# A minibinder against Sphingorhabdus RecX

The binder covers a mostly helical surface of the regulatory protein RecX from Sphingorhabdus sp., where arginines and lysines are interspersed with aromatic, aliphatic and acidic side chains. The starting design is a minibinder of 93 residues.

Target sequence: MRSKTKHKTPAGALDNAAIRRLALRYVERYATSSTKLRHYLERKLAESRRNADADLENSPDISAVVQECVDAGYINDQSFADMRSRALVRKGFGPRRIEQELKMQRLGEAATQDARDEARENAWVAARNFARRKRIGPFASKIADPDLQRKQFQAFLRAGHDSRVARVFVSAAPGEEPEQAE

Starting binder sequence: SAQDALDRLGDLLMEEYGIDHVVLLSGDSSSSYGDVAAEREGNNIKIYVDLDEEDAEAAKRLAKDFLLEQDDVEVVSVEIELGDLVINLKIRQ

Predicted structure:
């Protein structure tokens, strides 16, 4: 064995192989988009550099790793957008919130048109789901006071619902589900 | 930066609770991504995190403890409201 000056192996900085392993583990555990995987890997790389003993100049190519996952079929951004839109409707998020989500995915309008259309078609169902999950209006145990009603109304708007729909649910009495107009 | 603090909070919540997030701070705006919505007005930031009911109190403690250690933001409040984790911050000048 050659005699060497004793030196520490550099701690934990992530190279391409490590980033690729993180990416594969992530896509195995989570349905994801290319945007979400990129952000995850970028944060992990930044974290490793703050904890590492050495400030390595060897930067992994995160974009290439993400593209490898897309090319291998582990990521399909259109399928993710469709699935995410349906999940958001079930959680009670309205069309405006779903539109914001799809913009953050950086997908083209053509690739997300079906997801946006479905969100609009299911706007009432989503509002009802939101009211049920948050125990608002028909699903409340008692009539909310004005301060609580204001918070409930703002929560509906934040969840992406039309203000007219939000007002209908917030003002409905416990046990009395409103009917969708039209 | 305040953005760096929020990014690190997001990583923490993702690792512990699988919370999907991206919070982008730009001017007076609102944004949403995954389980997180954020509103900014001037230096005031309000963040809503959609959580499973069973995780809410533990996540509240974790988020508050983490944010109190960050130099770039002041914690105004960390509460549970309508089942959501609601975080009010001020950006420090």

However plausible they look, the structures and binding effects described here are computed, not measured. Each mutant is built on the working design, the best binder so far, and judged against it.

## The central loop

Per the model, G34A probably enhances recognition of the target. The binder's loop glycine offers only backbone hydrogen bonds, to target R97 and E101. Alanine keeps both and rests its methyl against target L88, which may fill a small gap while steadying the loop. Elsewhere, binder D50 gains a salt bridge to target K134, while binder L24 and S32 lose contact with target M104 and R97, respectively. G34A joins the working design.

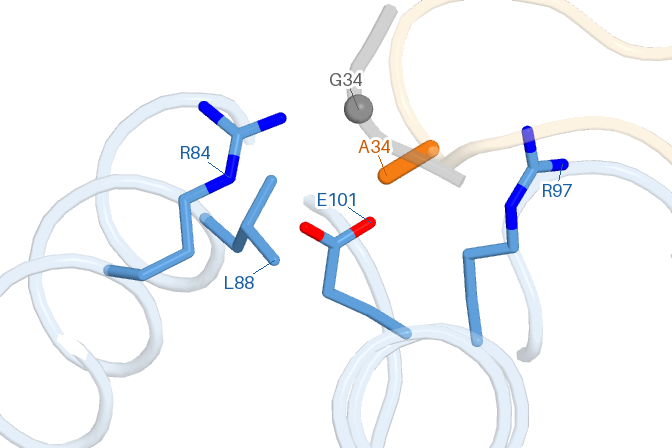
G34A, with the old side chain in gray, the new one in orange, and target R84, L88, R97 and E101 in blue. Throughout, dashed lines are the polar contacts of just the one model drawn; the text follows the consensus of the predictions, so the two can differ.

Our model suggests that L24N improves recognition of RecX. Neither side chain has a lasting target contact from this loop position, so the benefit is presumably indirect. Binder S32 now hydrogen-bonds to target R97 through both backbone and side chain, and binder A34 trades its bond to R97 for contact with target F93. The swap is carried forward.

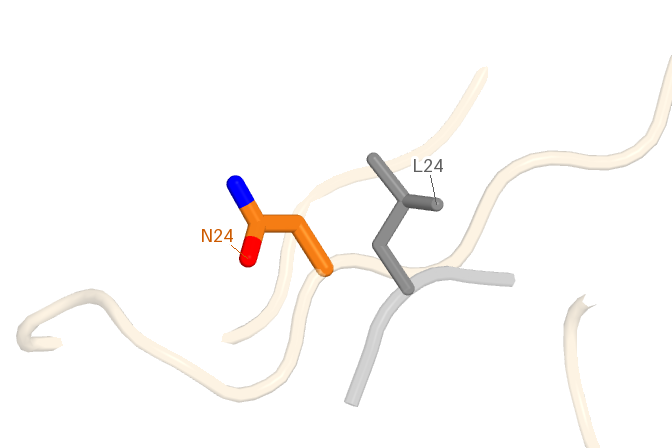
L24N, with no target residue near enough to be drawn.

## The loops facing target K134

Introduced into this binder, D50Q is a large predicted setback for binding. The aspartate lies against target F93 and forms salt bridges with R133 and K134. Glutamine still touches F93 and hydrogen-bonds to the backbone of target K91, but its neutral amide cannot replace the ion pairs. A new bridge from binder D52 to target R133 apparently fails to compensate, and D50 stays.

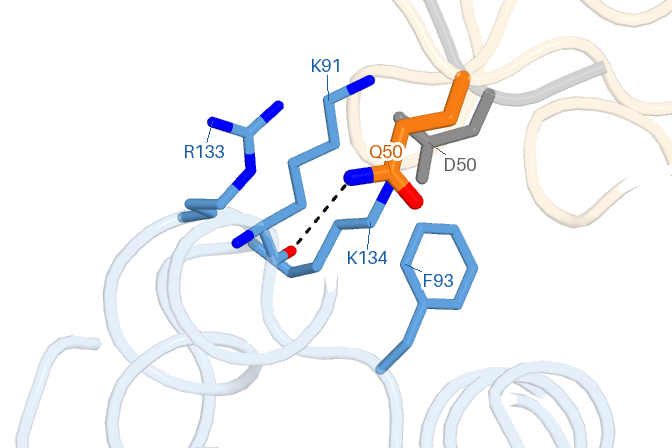
D50Q beside target K91, F93, R133 and K134.

Benchmarked against the working design, the L82H mutant ranks far lower for predicted binding. The leucine nestles against target K151 and Q152 while its backbone hydrogen-bonds to K134. With histidine, the model finds no reliable placement for the binder, so there are no new contacts to interpret. A polar ring may be a poor substitute for aliphatic packing. L82 is retained.

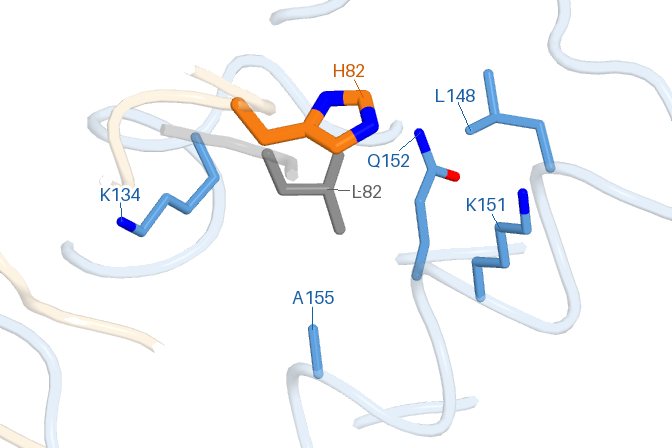
L82H with target K134, L148, K151, Q152 and A155.

## Charged positions across the interface

Under D35E, the predicted affinity of this binder moves upward. Both acids pair with target R84 and K91 from the central loop, but the longer glutamate also leans on target F93. Binder Y33 gains a hydrogen bond to target H39 as well. These additions seem to outweigh a closer approach to the like-charged target E101. The working design now carries G34A+L24N+D35E.

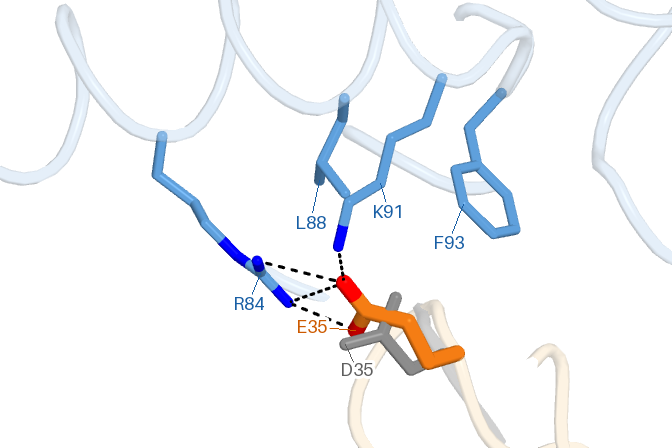
D35E among target R84, L88, K91 and F93.

Per the model, R8F probably impairs recognition of the target. The arginine, in the binder's first helix, sits near the positive charge of target R50. Phenylalanine removes that apparent repulsion and touches target E47, so the contacts alone do not explain the loss. A hydrophobic ring may simply suit this charged patch poorly. The swap is dropped.

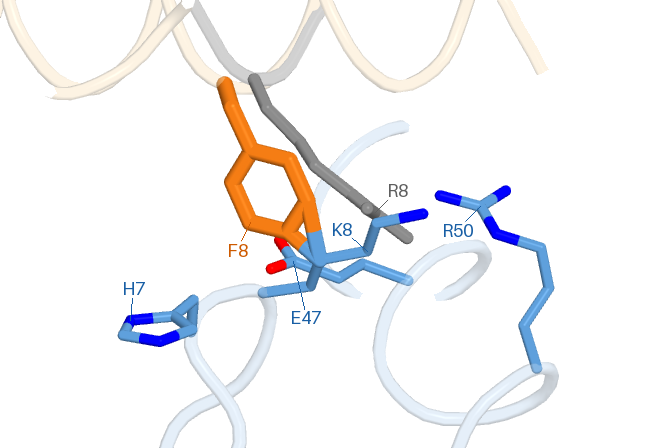
R8F near target H7, K8, E47 and R50.

Our model suggests that D50W hinders recognition of RecX. Tryptophan spreads across target K91, F93 and R133, but gives up the salt bridges to R133 and K134. Binder E81 also loses its bridge to target K151. Broader packing seems not to repay the missing charge pairs, and the working design keeps its aspartate.

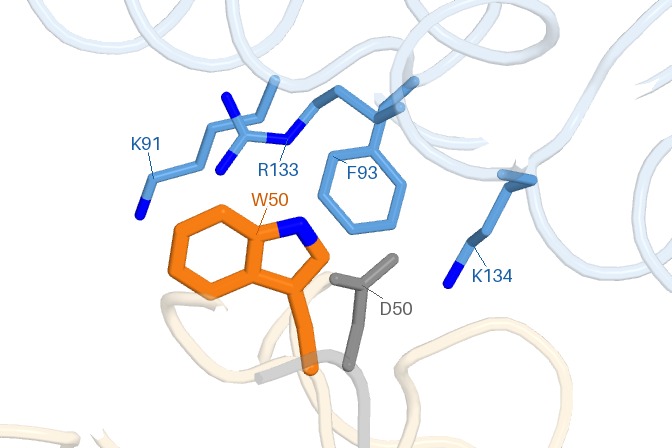
D50W with target K91, F93, R133 and K134.

Placed in the working design, D50E is a computed setback for binding. Glutamate preserves the charge, the contact with target F93 and the bridge to R133, but no longer pairs with K134. All three replacements at this position lose that pairing, which suggests that aspartate's shorter reach places its carboxylate where it can serve both basic residues. D50 remains.

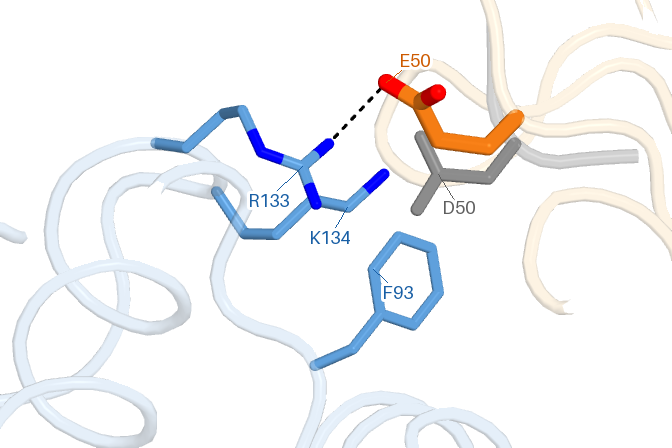
D50E next to target F93, R133 and K134.

## The central loop and its flanks

Compared with the working design, the A34S mutant ranks far lower for modelled binding. Alanine fits against target L88, F93 and R97. Serine keeps L88 and hydrogen-bonds to target R84, E101 and, through its backbone, R97, but no longer packs against F93 or R97. Neighboring binder Y33 also loses target K36 and H39. The hydroxyl may draw the loop away from a snug nonpolar fit, and A34 is kept.

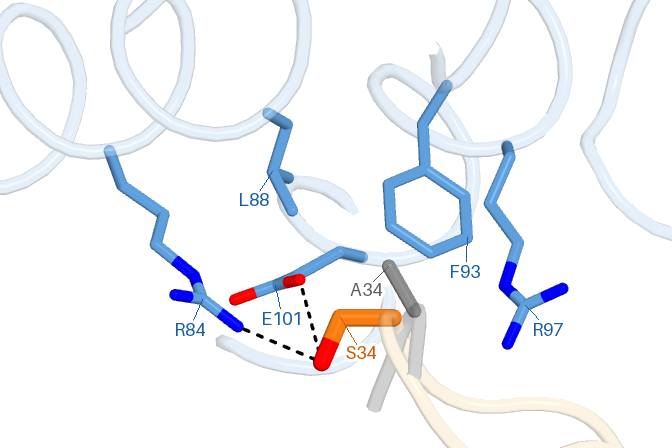
A34S among target R84, L88, F93, R97 and E101.

Under S32M, the expected affinity barely moves. Methionine gives up the serine's hydrogen bonds to target R97 and lies against target K36 and H39 instead. The backbone of binder S31 picks up a bond to R97, which may offset the loss. The swap is not adopted.

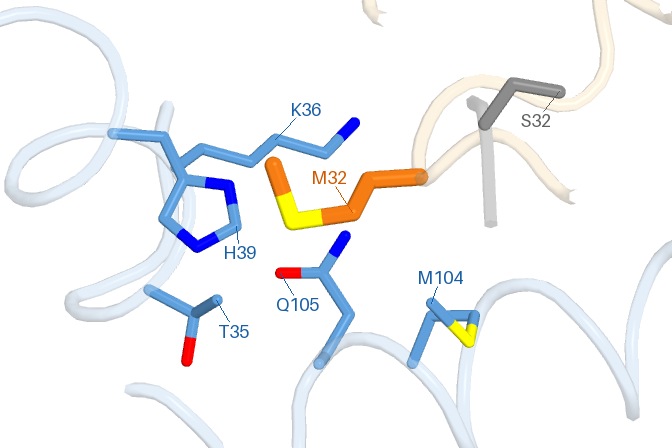
S32M, with the old binder laid onto the new pose, beside target T35, K36, H39, M104 and Q105.

Per the model, A34W probably impairs recognition severely. Tryptophan makes a backbone hydrogen bond to target R97, but loses alanine's packing against L88, F93 and R97 and its backbone bond to E101. The indole is likely too large for a space that suits a methyl group. Alanine stays.

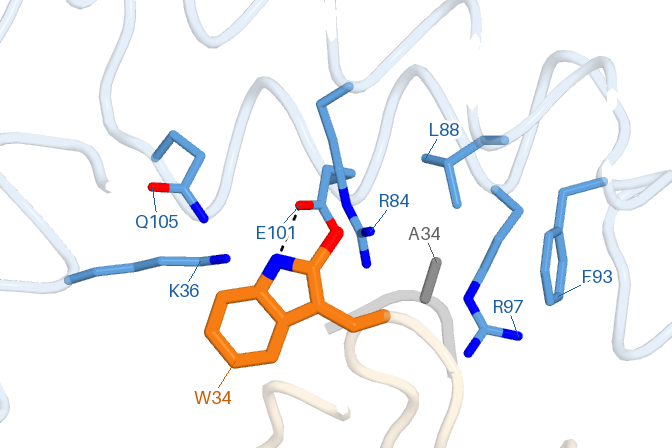
A34W with target K36, R84, L88, F93, R97, E101 and Q105.

Our model suggests that L82F greatly hinders recognition of the target. Phenylalanine retains the backbone bond to target K134 and the packing against K151 and Q152, and it also reaches L148. These contacts do not account for so large a drop, though a flat ring may fit less comfortably than branched leucine. The mutant is set aside.

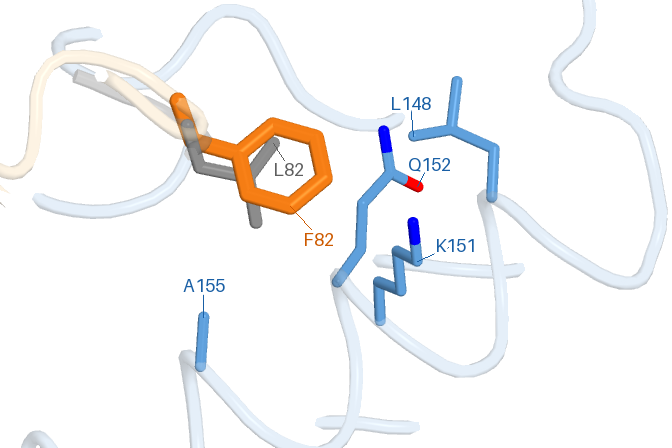
L82F facing target L148, K151, Q152 and A155.

Introduced into this binder, S32A is predicted to be roughly neutral for binding. Alanine touches target M104 in place of the serine's hydrogen bonds to R97. As with methionine, the backbone of binder S31 bonds to R97 instead, suggesting that the loop has more than one way to hold this arginine. The working design keeps S32.

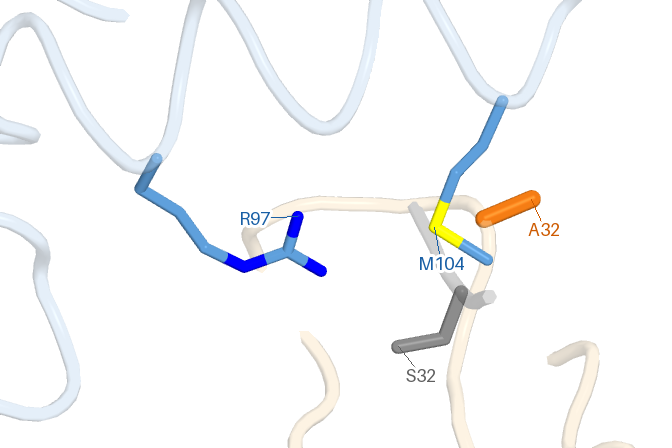
S32A beside target R97 and M104.

Benchmarked against the working design, the M14L mutant ranks about equally for predicted binding. From the binder's first helix, methionine rests on target Y26 and Y30. Leucine keeps both, reaches target Y40 and adds a backbone hydrogen bond to Y30. Either hydrophobic side chain seems to serve this aromatic patch, and M14 stays.

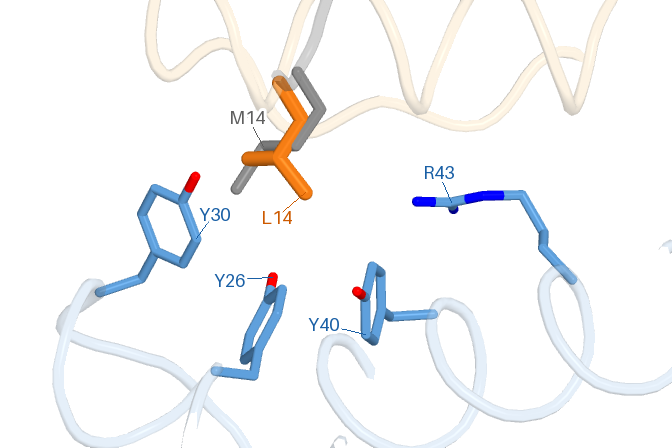
M14L with target Y26, Y30, Y40 and R43.

Under L82D, the computed affinity falls steeply. As with histidine, the model cannot settle on a trustworthy bound arrangement. An acid might look suited to the nearby lysines, but aspartate probably lacks the nonpolar surface that leucine lays against target K151 and Q152. The swap is discarded.

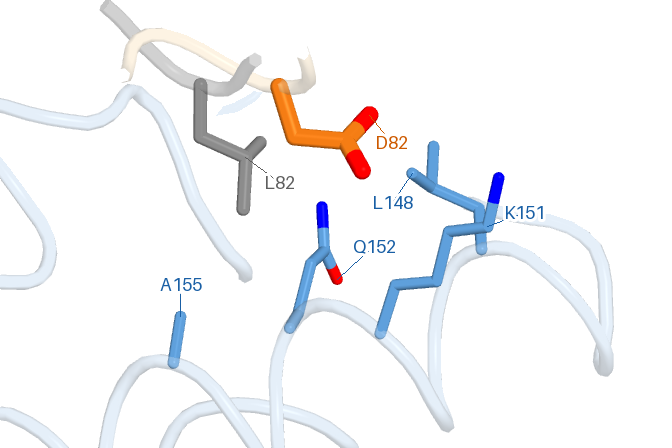
L82D near target L148, K151, Q152 and A155.

Per the model, S29F probably leaves recognition of the target intact. This loop serine only grazes target R97, and phenylalanine finds no stable partner. The bonds from the binder's S32 backbone to target R97 and from binder Y33 to target H39 disappear at no clear cost. S29F is not carried forward.

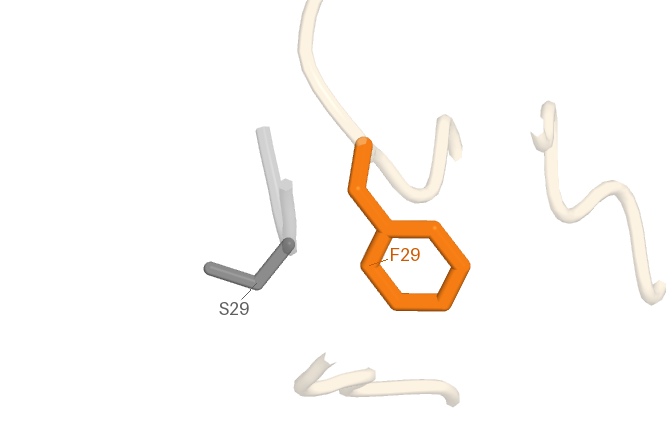
S29F, with the old binder laid onto the new pose and no target residue close enough to be drawn.

## The whole interface

The best design overall is G34A+L24N+D35E. It ranks far above the start for predicted binding, and its interface is modelled with confidence.

Final binder sequence: SAQDALDRLGDLLMEEYGIDHVVNLSGDSSSSYAEVAAEREGNNIKIYVDLDEEDAEAAKRLAKDFLLEQDDVEVVSVEIELGDLVINLKIRQ

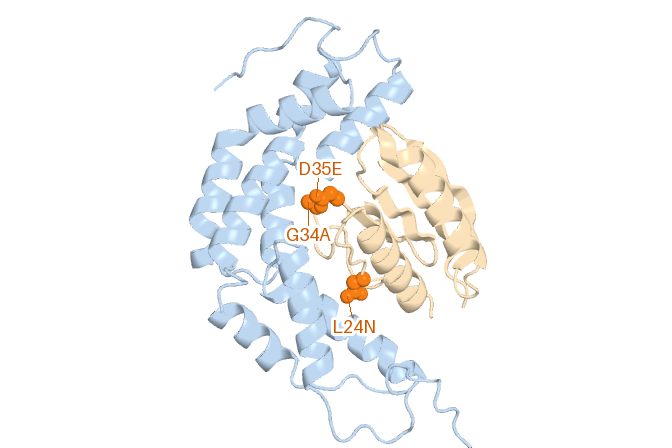
The final complex, with the target in pale blue, the binder in pale orange and the side chains changed by G34A+L24N+D35E as orange spheres.

The predictions favor a binder that meets this basic surface with acids of particular lengths: glutamate at position 35 for target R84 and K91, and aspartate at 50 for target R133 and K134, both also touching target F93. They also favor closely fitted nonpolar side chains, with alanine at 34 against target L88, F93 and R97, and leucine at 82 against target K151 and Q152. Asparagine is preferred to leucine at 24, despite making no steady contact.

Binder Y33 and the salt bridges from binder D11, D20, E53, E81 and D84 also form part of the modelled interface, though no swap tests them. Binder positions 14, 29 and 32 tolerate the replacements tried, without clear gain. The predictions argue against a hydroxyl or a bulky ring at 34, a neutral or longer side chain at 50, an aromatic or acidic one at 82, and phenylalanine at 8.